# Fitting a minibinder to a glycosyl hydrolase family 2 sugar-binding domain

The site posed a problem of mixed chemistry. Its strands and loops set arginines and histidines among nonpolar side chains, and a binder covering them had to repay the cost of stripping water from polar groups. The target was a glycosyl hydrolases family 2 sugar binding domain-containing protein from Roseimaritima multifibrata, possibly just one domain of it. All structures were modelled, and every binding outcome was predicted from them rather than measured.

Target sequence: MMERPSQTHSIRLRGPWQRSAGARFCSESSQRVQLPQQCLPSQSDDAAVTSQDLSSGSGAADGWDHCYRRSFNCPTGLQGSDRVDLVVQAIDHLVAIRLNDAIVWQVPADAQAGDARGVRVPITEQLQPHNQLDLQLRLPSPALPCLTGSISLEIVSSLS

Starting binder, 63 residues: GLGLYRYDFYFRDRSGRPRHGRVILEMEEDDDYDPENVLFYGNREAARDYDPDTLRVRRRRIQ

Here is the predicted structure of the unmutated complex.
């Protein structure tokens, strides 16, 4: 058995996030939100309870943007062969992901918007000791998104 | 806002020996890590091979 064993550890980025309207995060207008959210199917298409996301004037030609921000610690003890991936599953309408203000993923230009359900982004080279993660969503209506999916870090380690 | 938090953790390894450790993490006050993630951050090798039923963690804010 010459192949080195490897292991994957998953850290869900759940709990407190911040949300602001627009393509970029705005701390002055942000609201705290707990992710993942729980939505009934009939309630998710009727987000009237959101009651006025106030940045309506910024509804660019293609829709209504929302930015979700969360911080996380860099996994400790990373060795040169270790990899860290950001994994986003079952989050509709995702158009871009930023890590520490740099775009690390965006929906392909030739793809239909919002079809980014299984996104995996290698982020090992962009990690800092403490990181800021932004998800940019764009909805076809002024309703607030309901984020029921998962956002996680996957750390792949070679073990000896 | 963000603060510095100290986790102390305790567990038994696979051979039953008691072990302990600590890790300092920066997080929002209303955040909290699952115990297995605390162990992963504090001692990644131990996180592979411990008795999950014995893992205990405590968090306190430090300045």
């Amino acid at each position: 058995m010459m192949e080195r064993p490897s292991q994957t550890h998953s850290i869900r980025l759940r709990g407190p996030w911040q949300r602001s309207a627009g393509a970029r995060f705005c701390s002055e207008s942000s609201q705290r939100v707990q992710l993942p959210q729980q939505c009934l199917p009939s309630q998710s298409d009727d987000a009237a309870v959101t009651s006025q996301d106030l940045s309506s004037g910024s509804g660019a030609a293609d829709g209504w943007d929302h930015c979700y921000r969360r911080s996380f610690n860099c996994p400790t003890g990373l060795q040169g062969s270790d990899r860290v991936d950001l994994v986003v599953q079952a989050i509709d309408h995702l158009v871009a992901i930023r890590l520490n203000d740099a775009i690390v993923w965006q929906v392909p230009a030739d793809a239909q918007a919002g079809d980014a359900r299984g996104v995996r982004v290698p982020i090992t080279e962009q990690l800092q000791p403490h990181n800021q993660l932004d998800l940019q969503l764009r909805l076809p209506s002024p309703a607030l998104p309901c984020l029921t999916g998962s956002i996680s870090l996957e750390i792949v380690s070679s073990l000896s | 806002g963000l603060g510095l938090y100290r986790y102390d953790f305790y567990f038994r390894d696979r051979s039953g020996r008691p072990r302990h450790g600590r890790v300092i993490l920066e997080m929002e006050e209303d955040d909290d890590y699952d115990p297995e993630n605390v162990l992963f951050y504090g001692n990644r090798e131990a996180a592979r091979d411990y008795d999950p039923d014995t893992l205990r963690v405590r968090r306190r804010r430090i300045q």

The binder presented two strands, a loop and two helices to the site. Each round altered the best design so far, the working design. Below, changed residues belong to the binder and their contact partners to the target.

## Round 1: Asp32→Phe/Asn37→Glu

With Asp32→Phe/Asn37→Glu, predicted affinity climbed. In the loop, Asp32 had lacked a steady partner, whereas Phe32 packed against target Pro16, a natural surface for an aromatic ring. On the first helix, Glu37 kept the packing on Ile11 and traded a hydrogen bond to His9 for a salt bridge with Arg70. The pose also shifted, so credit could not be divided. Both changes were kept.

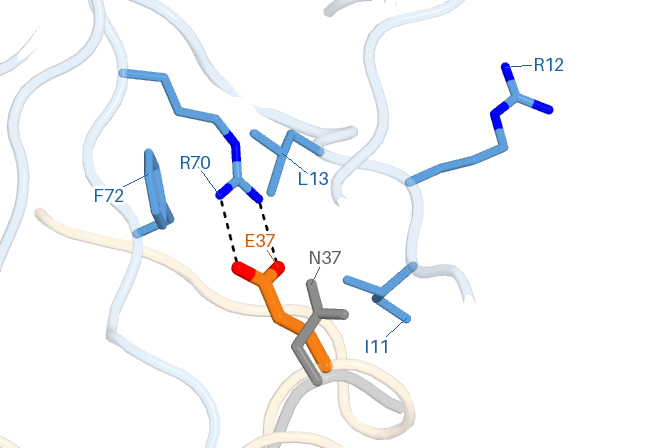
Asn37→Glu near Ile11 and Arg70, with the old binder laid onto the new pose, the old side chain gray, the new orange and target residues blue. Only one of the repeated predictions is pictured each time, with dashes for its possible hydrogen bonds; the text counts only contacts that most of the models share.

## Round 2: Tyr41→Gln/Asp49→Asn

Next came Tyr41→Gln/Asp49→Asn, and predicted affinity worsened. Gln41, on the first helix, added hydrogen bonds to the target backbone at Cys74 and Thr76 and touched Pro75, but gave up the tyrosine's packing on Phe72 and Asn73. Position 49 had no steady contact either way. The extra hydrogen bonds perhaps could not replace a buried ring.

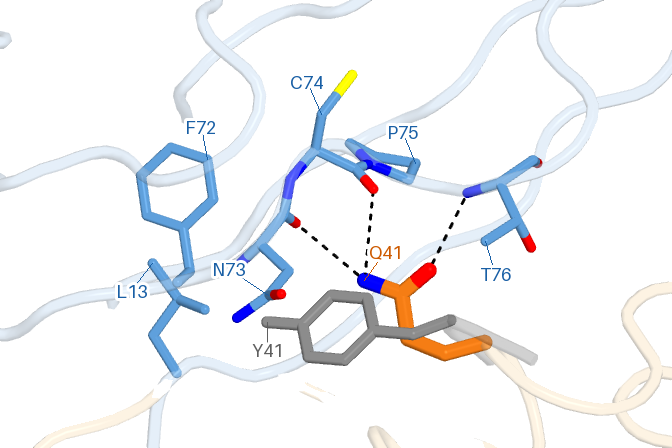
Tyr41→Gln beside target Phe72, Asn73, Cys74, Pro75 and Thr76.

## Round 3: Leu2→Glu/Phe40→Leu

The Leu2→Glu/Phe40→Leu variant was predicted to bind far more weakly than the working design, and could not be docked reliably. Leu2, on the first strand, had rested on target His130, while Phe40, on the first helix, had covered His9, Ile11, Pro75 and Ile155. Either the new charge or the smaller side chain could have spoiled that packing.

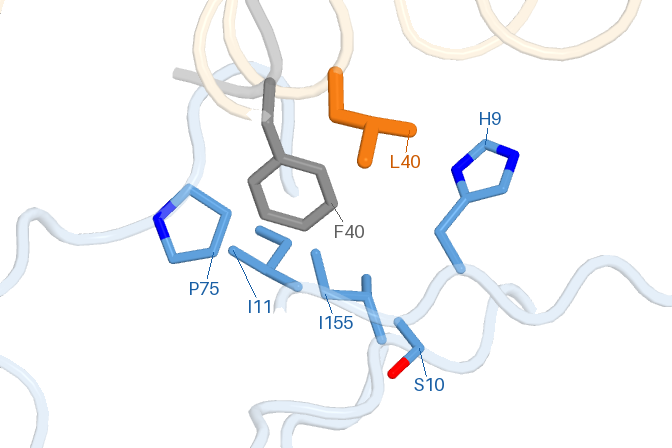
Phe40→Leu by target His9, Ile11, Pro75 and Ile155.

## Round 4: Asp31→Glu/Tyr33→Trp/Glu36→Asp

Under Asp31→Glu/Tyr33→Trp/Glu36→Asp, modelled affinity rose. Glu31 kept the loop's hydrogen bond to target His130, lost the one to Ser71, and packed on both. Asp36, on the first helix, left Ile11 for a salt bridge with Arg14. Trp33 lost the tyrosine's contacts with Phe72 and Asn73, so the gain more likely came from the acids. All three changes went forward.

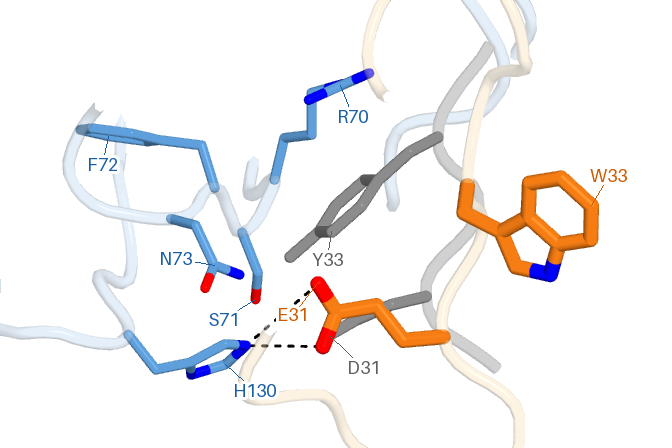
Asp31→Glu and Tyr33→Trp near target Ser71, Phe72, Asn73 and His130.

## Round 5: Glu26→Tyr/Asp36→Glu

Glu26→Tyr/Asp36→Glu improved the predicted affinity. Position 26, on the second strand, kept its backbone hydrogen bond to target Asn73, while its packing moved from His130 to Pro129. Either acid at 36 paired with Arg14. The ring against proline was a plausible source of the gain, though it was not tested alone. Both were retained.

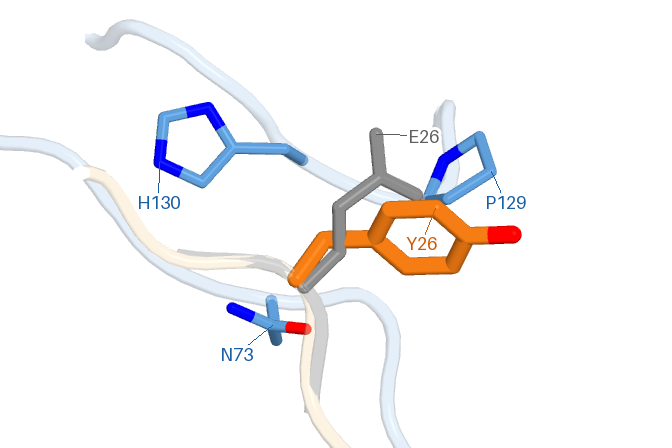
Glu26→Tyr with target Asn73, Pro129 and His130.

## Round 6: Glu37→Asn/Glu45→Arg

With Glu37→Asn/Glu45→Arg, the binder was expected to bind much more weakly than the working design. Asn37 recovered its hydrogen bond to target His9 but lost the Arg70 salt bridge. On the second helix, Arg45 dropped the glutamate's contacts with His9. The pose shifted and binder Glu31 left His130. Making the binder more positive probably suited this arginine-rich surface poorly.

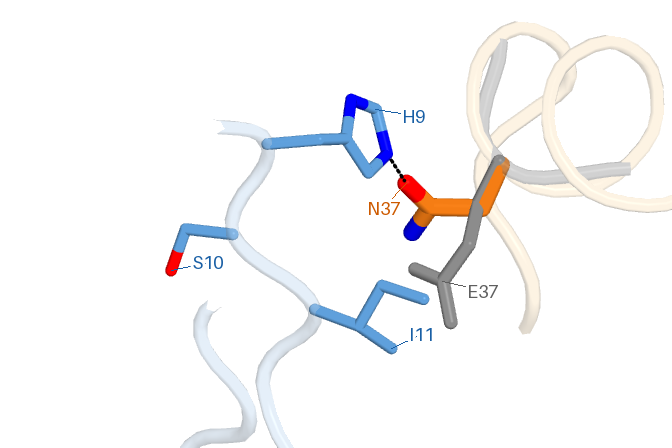
Glu37→Asn near target His9, Ser10 and Ile11, with the old binder laid onto the new pose.

## Round 7: Glu31→Lys/Glu36→Lys

Predicted affinity fell sharply with Glu31→Lys/Glu36→Lys, and the model found no convincing placement. The glutamates had engaged target His130 and Arg14, respectively. Lysine cannot accept a hydrogen bond as a carboxylate does, and at 36 it would likely repel the arginine.

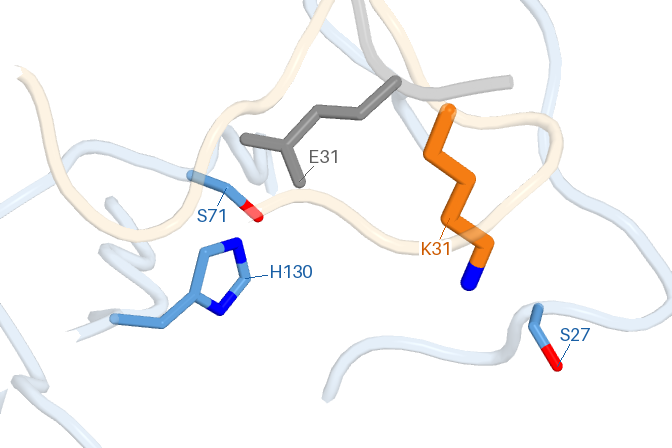
Glu31→Lys near target Ser71 and His130, with the variant laid onto the earlier pose.

## Round 8: Phe32→Leu/Asp34→Glu/Gly42→His

Phe32→Leu/Asp34→Glu/Gly42→His greatly worsened predicted affinity, leaving the binding mode uncertain. Phe32 had lain over target Gly15 and Pro16, loop residue Asp34 had paired with Arg14, and Gly42, on the first helix, had only grazed Thr76. A lost flat ring, a displaced carboxylate or crowding at 42 could each have been responsible.

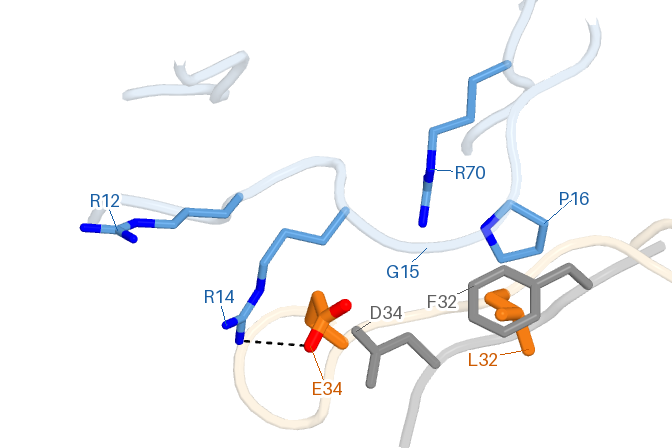
Phe32→Leu and Asp34→Glu near target Arg14, Gly15 and Pro16.

## Round 9: Tyr26→Ser/Asp34→Trp

The Tyr26→Ser/Asp34→Trp variant was computed to bind far more weakly than the working design and had no dependable pose. Serine could in principle keep the backbone bond to target Asn73, but offered little to cover Pro129. Tryptophan removed the charge that had paired with Arg14. Both losses may have mattered.

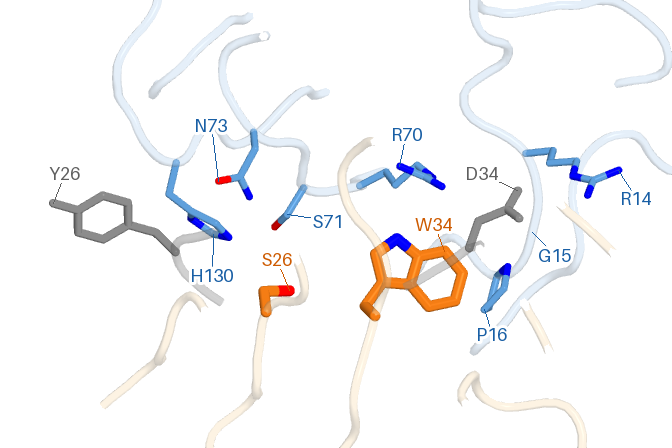
Tyr26→Ser and Asp34→Trp near target Arg14, Asn73 and His130, with the variant laid onto the earlier pose.

## Round 10: Glu31→Phe/Glu36→Tyr/Arg48→Met

With Glu31→Phe/Glu36→Tyr/Arg48→Met, expected affinity dropped steeply, and no trustworthy complex emerged. Rings replaced the acids facing target His130 and Arg14. On the second helix, Arg48 had packed on Gln7 and His9 and hydrogen-bonded to the Thr8 backbone, which a methionine side chain could hardly do. Added nonpolar surface apparently did not compensate for these polar contacts.

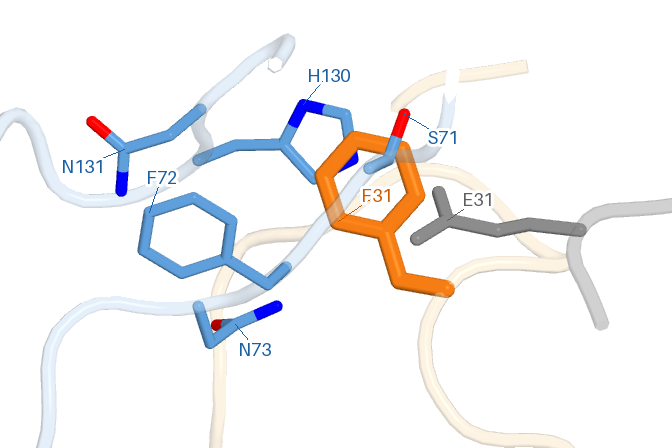
Glu31→Phe near target Ser71, Asn73 and His130, with the variant laid onto the earlier pose.

## Round 11: Leu2→Ile/Glu45→Ala

Leu2→Ile/Glu45→Ala left predicted affinity about the same. Ile2 packed on target His130 as leucine had. Ala45 lost the hydrogen bond to His9 and scarcely reached it, suggesting that this bond was dispensable. The working design stayed unchanged.

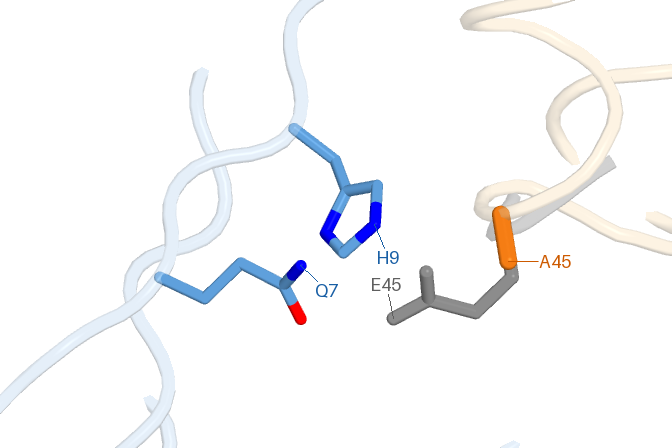
Glu45→Ala beside target Gln7 and His9.

## Round 12: Met27→Tyr/Trp33→Tyr

With Met27→Tyr/Trp33→Tyr, the binder was predicted to bind more strongly than the working design. Position 27, on the second strand, only brushed target Asn73 and His130 before and after, and neither ring at 33 made steady contact. Binder Tyr26 did gain packing on His130, but the changed residues' own contacts did not explain the result. Both changes were adopted.

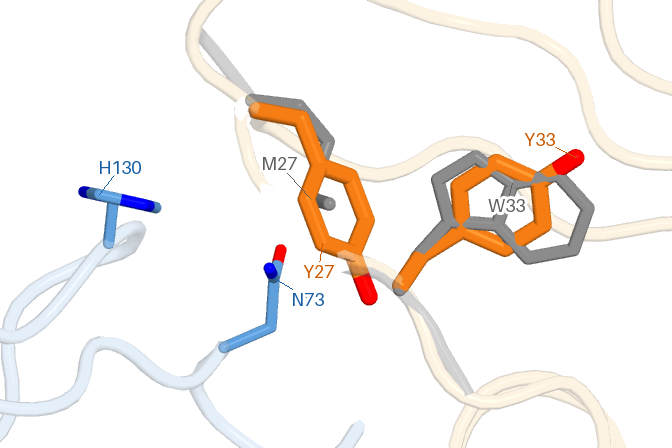
Met27→Tyr and Trp33→Tyr with target Asn73 and His130.

## Round 13: Glu31→Asp/Arg48→His

Modelled affinity slipped with Glu31→Asp/Arg48→His. Asp31 lost target His130 and merely skimmed Ser71. His48 kept His9 but lost Gln7, and binder Glu45 lost its bond to His9. Shorter reach may have cost contact at both positions, although aspartate had reached His130 in an earlier design.

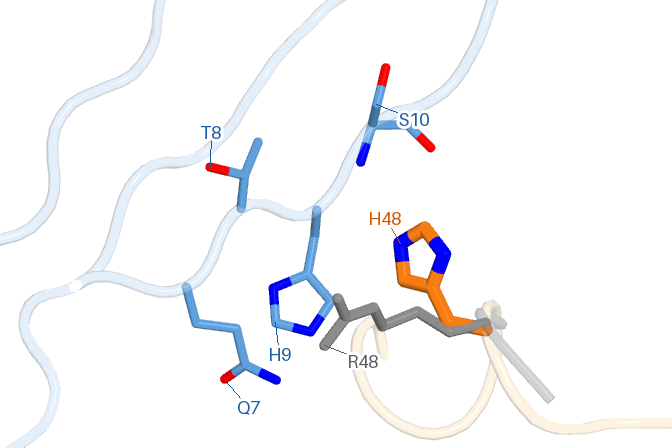
Arg48→His beside target Gln7, Thr8 and His9.

## Round 14: Glu28→Tyr/Tyr41→Thr

After Glu28→Tyr/Tyr41→Thr, predicted affinity declined. Tyr28, on the second strand, packed on target His130, which the glutamate had hardly met. Thr41 bonded to Thr76 through its backbone but lost the tyrosine's packing and hydrogen bond at Asn73, and neighboring Phe40 lost target Ser10 and Ile155. As in round 2, removing the ring at 41 was the likelier cost.

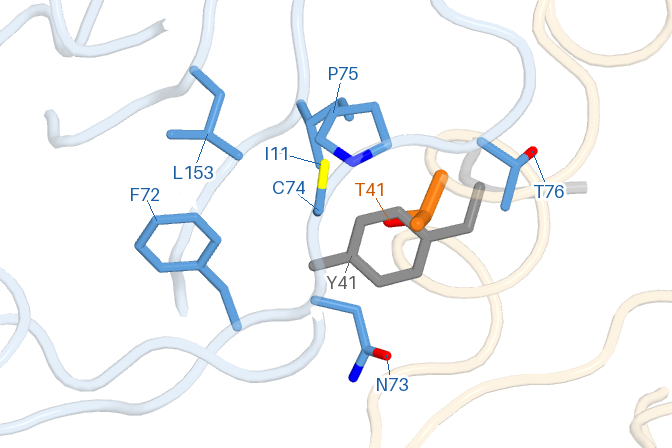
Tyr41→Thr near target Phe72, Asn73, Pro75 and Thr76.

## Round 15: Glu31→Lys/Glu36→Asp

The Glu31→Lys/Glu36→Asp variant was expected to bind much more weakly than the working design, and its position was unresolved. Aspartate at 36 had paired with target Arg14 in round 4, so suspicion fell mainly on Lys31, which replaced the carboxylate bonded to His130.

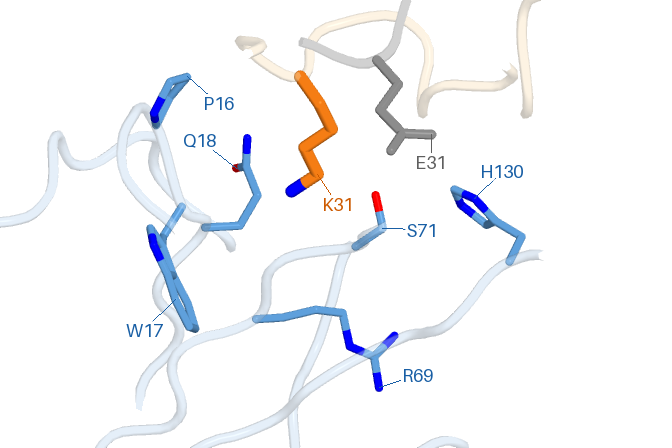
Glu31→Lys near target Arg69, Ser71 and His130.

## Round 16: Glu31→Arg/Glu36→Lys/Tyr41→Asp

Predicted affinity plunged with Glu31→Arg/Glu36→Lys/Tyr41→Asp, and no credible pose remained. The changes reversed the charges that had faced target His130 and Arg14 and replaced the ring on Asn73 with a small acid. Each echoed an earlier setback, so none could be singled out.

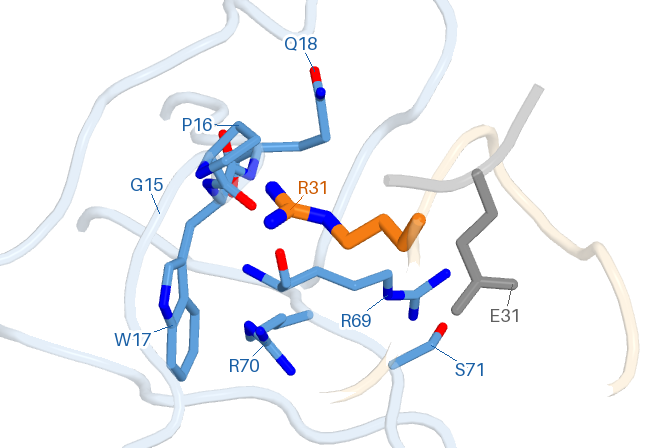
Glu31→Arg near target Arg69, Arg70 and Ser71, with the variant laid onto the earlier pose.

## Round 17: Leu2→Ala/Glu37→Trp

Leu2→Ala/Glu37→Trp made the computed affinity far worse, with no well-defined complex. Alanine offered less surface to target His130 than leucine or isoleucine. Tryptophan could not form the Arg70 salt bridge and may have been too bulky beside Ile11.

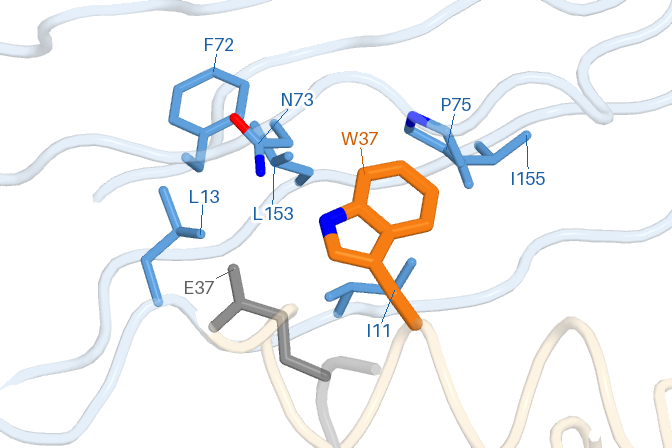
Glu37→Trp near target Ile11, Leu13 and Phe72.

## Round 18: Glu28→Gln/Glu37→Asn/Arg48→Met

With Glu28→Gln/Glu37→Asn/Arg48→Met, the binder was predicted to bind far more weakly than the working design and could not be placed with confidence. Glu28 had made only marginal contact with target His130. Losing the charge at 37 opposite Arg70, or the arginine against Gln7 and His9, seemed more consequential, though neither was isolated.

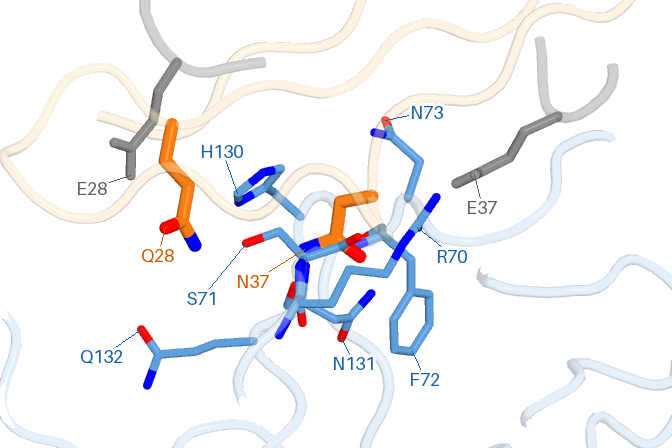
Glu37→Asn and Glu28→Gln near target Arg70, Asn73 and His130, with the variant laid onto the earlier pose.

## The final design and what the target favored

The best design came from round 12. It had a confidently modelled interface and was predicted to bind far better than the start. Its net changes were Glu26→Tyr/Met27→Tyr/Asp31→Glu/Asp32→Phe/Asn37→Glu, with positions 33 and 36 back to their original residues.

Final binder: GLGLYRYDFYFRDRSGRPRHGRVILYYEEDEFYDPEEVLFYGNREAARDYDPDTLRVRRRRIQ

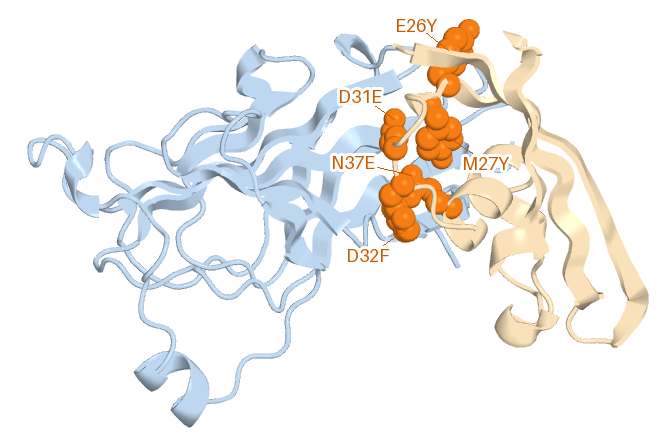
The whole final complex, target pale blue and binder pale orange, with side chains that differ from the start as orange spheres.

Because changes always came in groups, the preferences at single positions remained inferences. The predictions favored acids facing the target's basic groups: binder Glu31 at His130, Asp34 and Glu36 at Arg14, and Glu37 at Arg70. They also favored rings on the adjoining surfaces: Tyr26 on Pro129 and His130, Phe32 on Gly15 and Pro16, Phe40 over His9, Ile11 and Ile155, and Tyr41 on Asn73.

Leucine or isoleucine served at binder position 2, and arginine was preferred at 48, against target Gln7 and His9. Binder Leu25, on target Asn73, and Arg44, paired with target Asp82, were part of the interface but were never varied. Position 45 tolerated alanine.

The predictions argued against replacing the acids at 31, 34, 36 and 37 with neutral residues, against positive charges at 31 and 36, and against trading the interface rings for smaller side chains, even when that added hydrogen bonds.